Interface mutations in a minibinder against a DUF3768 domain-containing protein

The binder covered a surface of β-strands and adjoining loops on a DUF3768 domain-containing protein from Gammaproteobacteria. In this 63-residue minibinder, a short N-terminal strand paired with a target strand, while two helices lay across a mixture of charged and nonpolar side chains. All structures were predicted, and the effect of each mutation was judged from a computed rating of the interface, not from measurement.

Target sequence: MNEIATLNDAVRQSLVNLEVKNSLALINCRFEIVMTANLQNTIENKVGLLKAVAEFNHFNEQNDPYGEHDCFRFKFEDEWIIAKFDYYAPDIAYSGKIPVLSSITKVSLKINSTGQSKPTSW

Starting binder sequence: MIDLRIISQEEYFEDGAANLRYAYEAGTFDRQKRRYIDRERRDPEMLAEFQAVFAEIEREEAA

Modelled complex:
Amino acid sequence: MNEIATLNDAVRQSLVNLEVKNSLALINCRFEIVMTANLQNTIENKVGLLKAVAEFNHFNEQNDPYGEHDCFRFKFEDEWIIAKFDYYAPDIAYSGKIPVLSSITKVSLKINSTGQSKPTSW
Amino acid sequence: MIDLRIISQEEYFEDGAANLRYAYEAGTFDRQKRRYIDRERRDPEMLAEFQAVFAEIEREEAA
């Protein structure tokens, strides 16, 4: 499995798994969960949303062509949810490179609504 | 330690635009452009905003 995919899976799984959360605490890196205001105001069961994010596992070549597990979509409470990871180096603006743990100071998991009420492919 | 933050759609866009500019400087722009197209495919208004950013960056590359 890709090193980036392992990190991203751990970040998500730490939302529901204390052992994984404790493992992340050993990494000298800041982790944040970001929700857009429209999503927060729309979703009733926010705990369930975060659990669904943590448990997502339907990655394939069409939705994850680089094998990084860094962007995925699913339906929750009639909303289409998108979750994506961004990585920041010491200047915080740095998200354009494939991360290595020693060079990253922040990882951001951003969760947003796409605004569409029915699925199309992807 | 995991922090929860709430941001506006404008902040979401501005963060992405800054990341694309950094990706250009870092030499990973083509990969990040593809990621942003895939991410925002279901939000045509947001995708249009990012398409404008792609065009601006690509125009500056030609200069």

Lysines in place of Arg31 and Arg34, in the binder's second helix, left the ranking about the same. Lys31 preserved the salt bridge to target Glu68 and the packing against target Tyr66, whereas Lys34 gave up a hydrogen bond to that tyrosine. The starting design was retained.

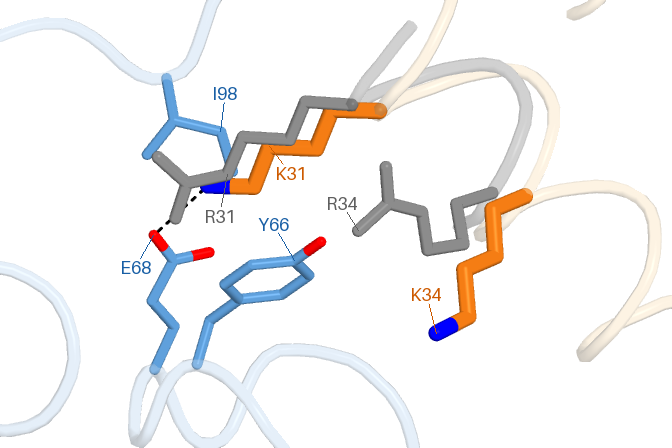
Lysines in place of Arg31 and Arg34 near target Tyr66 and Glu68, with old side chains gray, new ones orange and target residues blue. Here and below, any dashes link polar atoms that lie close in one sampled model; the discussion ignores those that don't recur across predictions.

With leucine in place of Ile2 and proline in place of Asp3, the modelled interface improved. In the N-terminal loop, Ile2 had touched target Ile33, and Leu2 also reached target Leu24 and Phe31. Pro3, which lacks an amide hydrogen, kept the backbone hydrogen bond with Ile33 but not that with Phe31. Broader nonpolar contact may have outweighed this loss, and both mutations were carried forward.

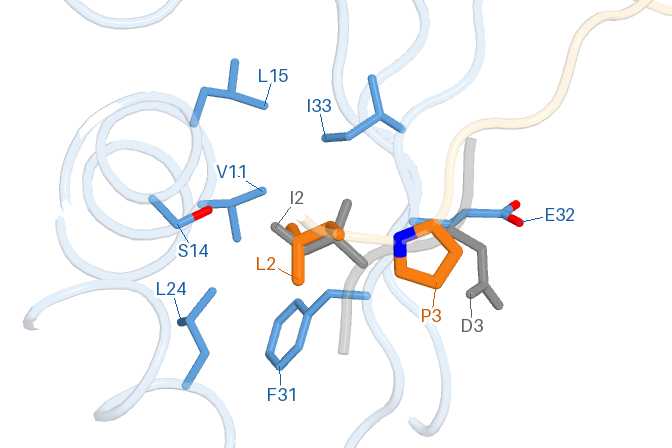
Leucine in place of Ile2 and proline in place of Asp3, with target Leu24, Phe31 and Ile33.

Alanine in place of Ile6 and asparagine in place of Arg41 made no appreciable difference and were not kept. In a shifted pose, the smaller strand residue still met target Ala37 but no longer Met35 or Gln40. Loop residue Arg41 had only grazed the target, and Asn41 made no lasting contact.

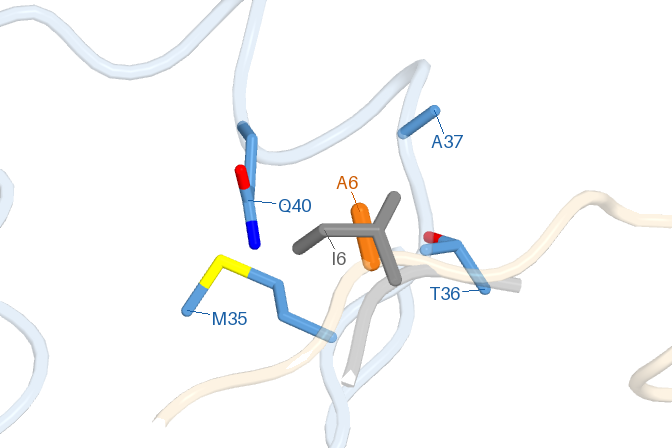
Alanine in place of Ile6, with target Met35, Ala37 and Gln40.

A variant with serine in place of Ile7 and glutamate in place of Ala26 ranked lower than the best design so far. Ile7 had covered target Val34 and Thr36 from within the paired strand, while Ala26 in the first helix was peripheral. The variant could not be placed reliably, so lost nonpolar packing is only a plausible cause.

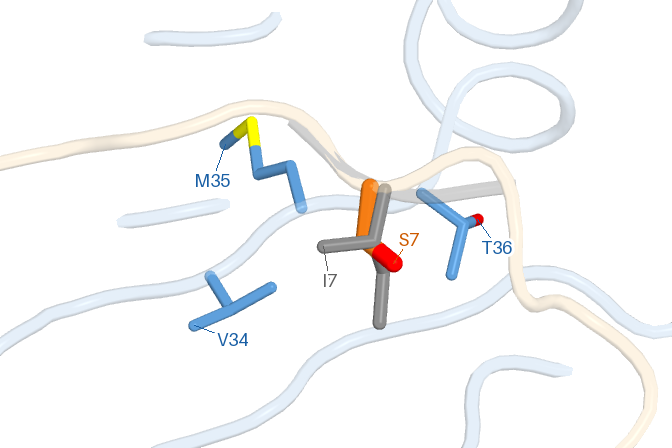
Serine in place of Ile7, with target Val34, Met35 and Thr36.

Serine in place of Ile7, now with isoleucine in place of Arg34, was also inferior by the score. Arg34 had only brushed target Tyr66, and again no dependable pose emerged. The shared serine is the likelier culprit, although it was never tested alone.

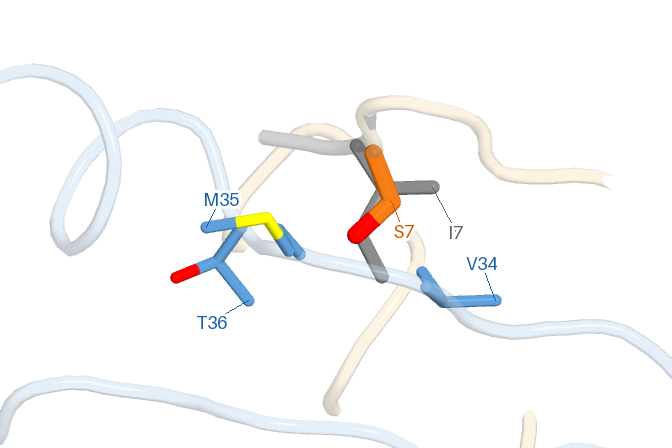
Serine in place of Ile7, beside target Val34 to Thr36.

Methionine in place of Arg42 and aspartate in place of Pro44 ranked about level with the best design so far and were set aside. Loop residue 42 lost its contacts with target Arg73 and Trp122, and residue 44 in the third helix left target Gln116. The binder shifted, and new contacts, including a salt bridge from its Arg35 to target Asp86, may have compensated.

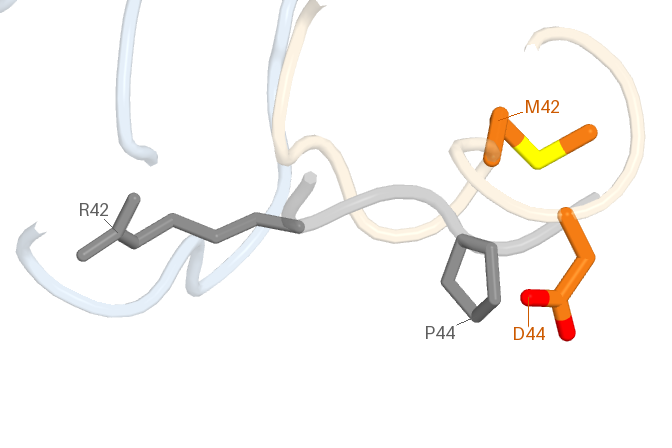
Methionine in place of Arg42 and aspartate in place of Pro44, with the old binder overlaid on the new pose.

Leucines in place of Asp15 and Arg42 made the modelled interaction stronger. Asp15, in the first helix, had bonded to target Tyr88 and Lys110 but sat near the like-charged target Asp86; Leu15 rested against target Tyr94 instead. Leu42 lay against target Cys71 and Arg73, with a backbone hydrogen bond to the latter. Relief of charge repulsion at either site may have contributed, and both leucines were kept.

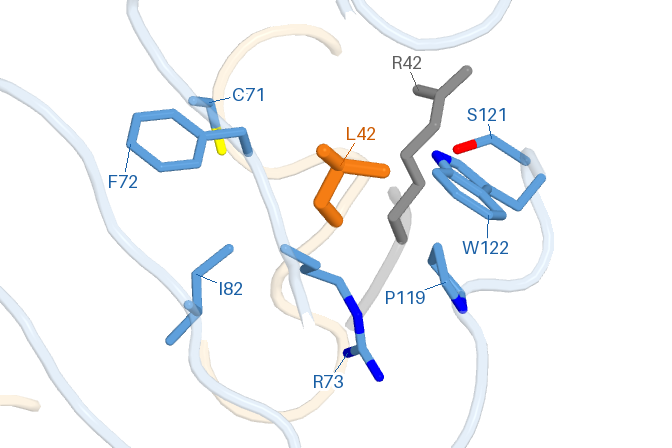
Leucine in place of Arg42 near target Cys71, Arg73 and Trp122, with the old binder overlaid on the new pose.

With methionine in place of Leu4 and tyrosine in place of Asp38, the modelled interface deteriorated. Met4 in the strand retained target Ile33 and added target Leu50, but Tyr38 in the second helix lost the aspartate's hydrogen bond and packing with target Tyr66. The pose also moved, and the two effects could not be separated.

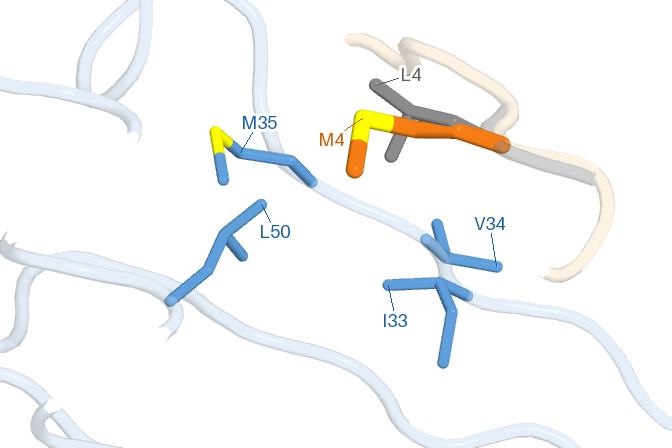
Methionine in place of Leu4, with target Ile33 and Leu50.

Methionine in place of Ala18 together with glutamine in place of Pro44 was expected to hurt binding. Ala18 in the first helix had sat against target Tyr94, whereas Met18 only skimmed target Tyr88, and Gln44 lost the proline's contact with target Gln116. The bulkier methionine may have displaced the helix.

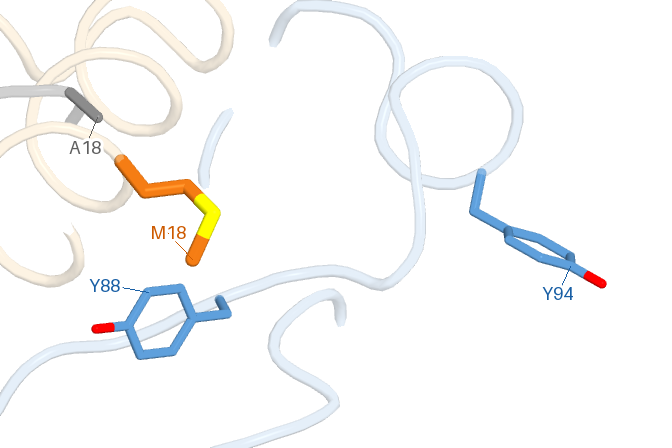
Methionine in place of Ala18, with target Tyr88 and Tyr94.

Phenylalanine in place of Tyr12 and histidine in place of Glu40 ranked lower. In the first helix, Phe12 kept the ring contacts with target Thr36, Lys84, Lys110 and Asn112 but had no hydroxyl to bond with Lys84. His40 in the second helix lost a salt bridge to the same lysine, suggesting a cost to removing its polar partners.

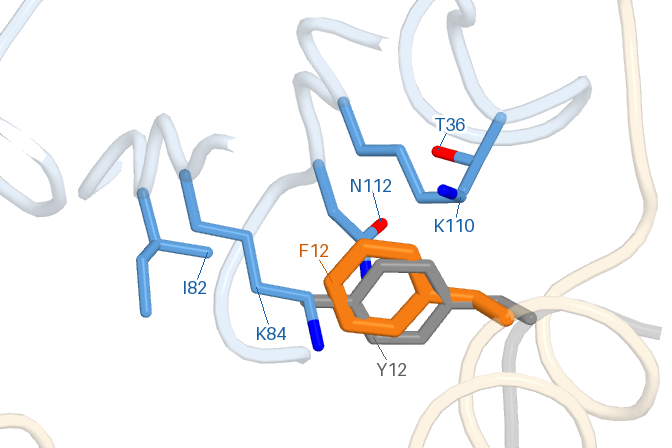
Phenylalanine in place of Tyr12, with target Thr36, Lys84, Lys110 and Asn112.

Phenylalanine in place of Arg5 and glutamate in place of Tyr36 made the modelled interaction far weaker. Arg5 had combined strand pairing with a salt bridge to target Glu32, and Tyr36 in the second helix had leaned on target Gly96. Either loss could have mattered, but the predicted placement was too uncertain to tell.

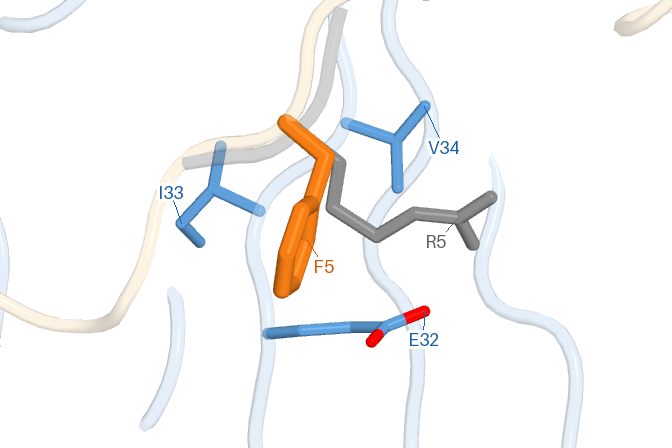
Phenylalanine in place of Arg5, with target Glu32, Ile33 and Val34.

Leucine in place of Arg34, on its own, was inferior by the score. The arginine had made only marginal contact with target Tyr66 and the leucine made no stable contact, so local interactions do not explain the result. The binder shifted, and its Tyr12 lost the hydrogen bond to target Lys84.

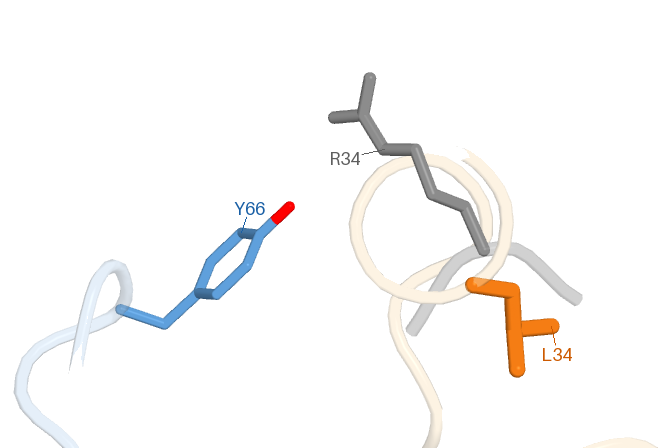
Leucine in place of Arg34, with target Tyr66.

With glycine in place of Arg41, the modelled interface improved greatly. Arg41 had rested on target Pro65, whereas Gly41 only grazed target Arg73 and Thr114 to Gln116. The binder resettled, bringing its Leu4 and Arg5 onto target Val34. Glycine's small size and backbone freedom may have permitted this fit, as asparagine had brought no gain in an earlier paired variant. The glycine was carried forward.

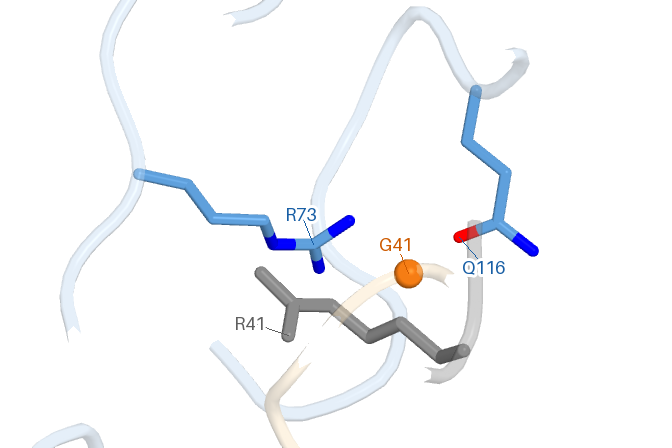
Glycine in place of Arg41 near target Arg73 and Gln116, with the old binder overlaid on the new pose.

Valine in place of Arg35 and tyrosine in place of Gly41 ranked far lower. From the second helix, Arg35 had formed salt bridges with target Asp70 and Asp86 and a hydrogen bond to the backbone of target Phe85. A valine side chain can make none of these, and tyrosine would restrict the loop, but without a reliable pose the cause remained open.

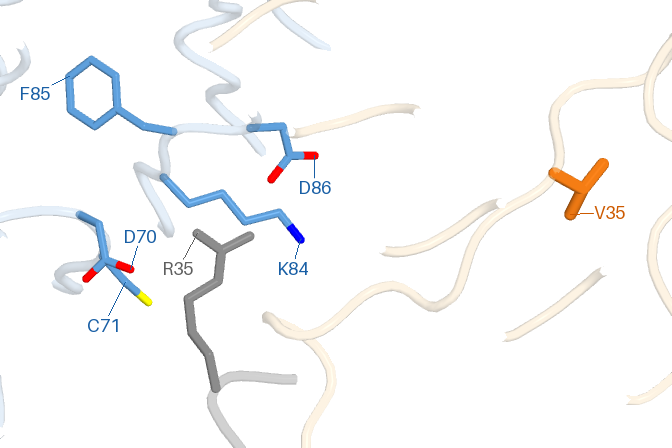
Valine in place of Arg35 near target Asp70, Phe85 and Asp86, with the variant overlaid on the earlier pose.

Leucine in place of Arg39 made the modelled interaction much weaker. This second-helix arginine had paired with target Asp64 and Asp70 and bonded to the backbone of target Asn63. The leucine found no steady partner in the shifted pose, so the loss of charge pairing with this acidic loop probably went uncompensated.

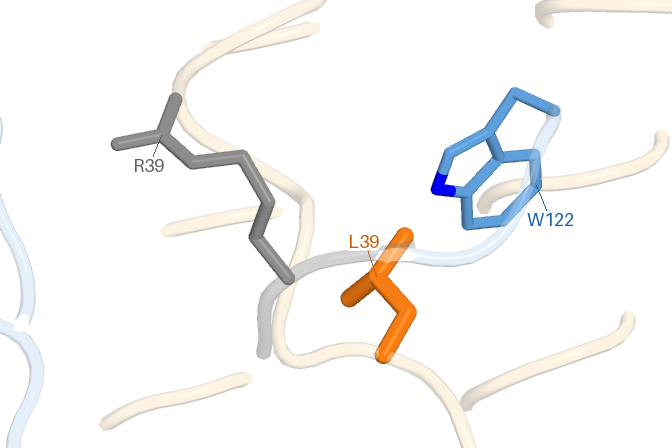
Leucine in place of Arg39 near target Trp122, with the old binder overlaid on the new pose.

Asparagine in place of Gln9 and lysine in place of Glu40 were far inferior by the score. Asn9 in the first helix gained a hydrogen bond to target Asn38, but Lys40 lost the glutamate's packing against target Ile82 and its salt bridge with target Lys84. Charge reversal beside that lysine is a plausible cause, though it was not isolated.

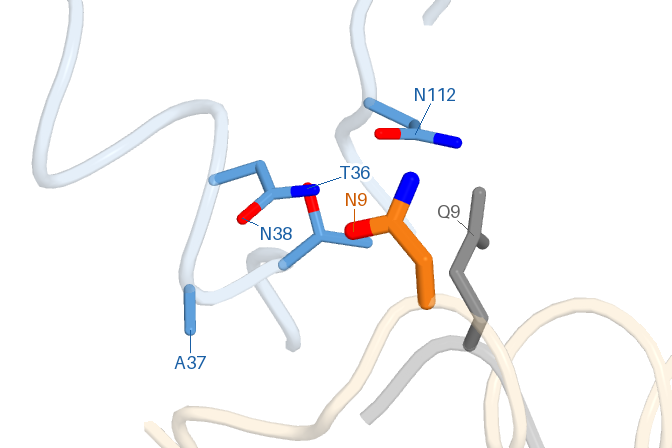
Asparagine in place of Gln9, with target Thr36, Asn38 and Asn112.

Leucine in place of Arg39, combined with aspartate in place of Leu42, ranked higher than the best design so far, and both were kept. Leu42 had by then scarcely reached target Gln116, whereas Asp42 formed salt bridges with target Arg73 and Lys118. Leu39 now nestled among target Cys71, Arg73, Ile82, Lys84 and Trp122. Since Leu39 alone had ranked far lower, the aspartate made the difference, perhaps by anchoring the loop where the leucine could pack.

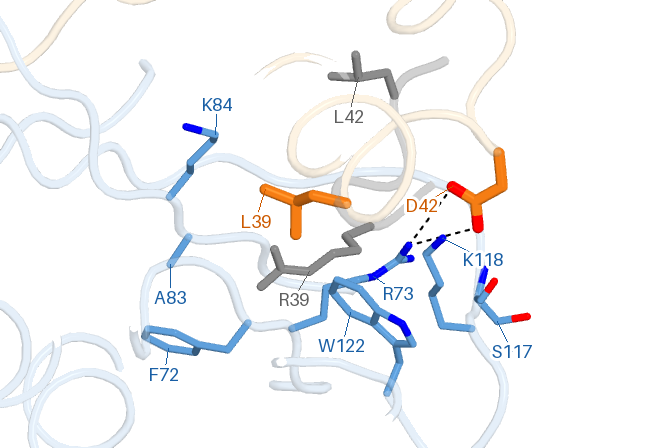
Leucine in place of Arg39 and aspartate in place of Leu42, with target Arg73, Lys84, Lys118 and Trp122.

This variant was the best overall and ranked far above the start, with a confidently predicted interface. It carried Leu2, Pro3, Leu15, Leu39, Gly41 and Asp42.

Final binder sequence: MLPLRIISQEEYFELGAANLRYAYEAGTFDRQKRRYIDLEGDDPEMLAEFQAVFAEIEREEAA

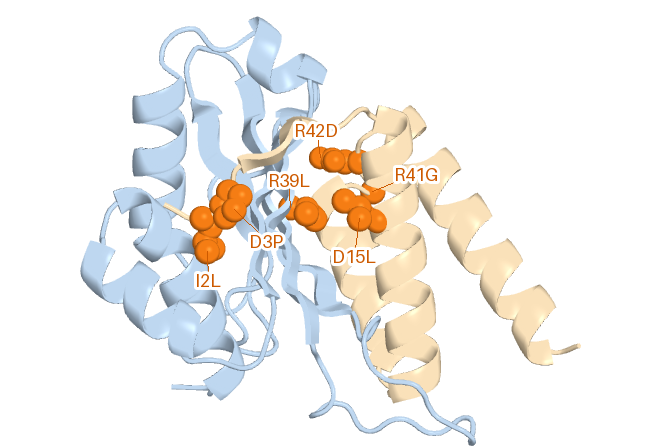
The final complex, with the target pale blue, the binder pale orange and side chains that differ from the start as orange spheres.

Overall, the predictions favored a binder strand paired with target Ile33 to Ala37, with nonpolar side chains at binder positions 2, 4 and 7 and Arg5 facing target Glu32. In the first helix they favored Tyr12 against target Thr36, Lys110 and Asn112, leucine at 15 and a small residue at 18. In the second helix and following loop, the preferred arrangement had Arg35 opposite target Asp70, glutamate at 40, glycine at 41, and Leu39 accompanied by Asp42 beside target Arg73 and Lys118.

The predictions argued against leucine at binder position 34 and against Leu39 without Asp42. Less certainly, because these mutations came in pairs, they also disfavored serine at 7, lysine at 40 and nonpolar replacements for Arg5 or Arg35.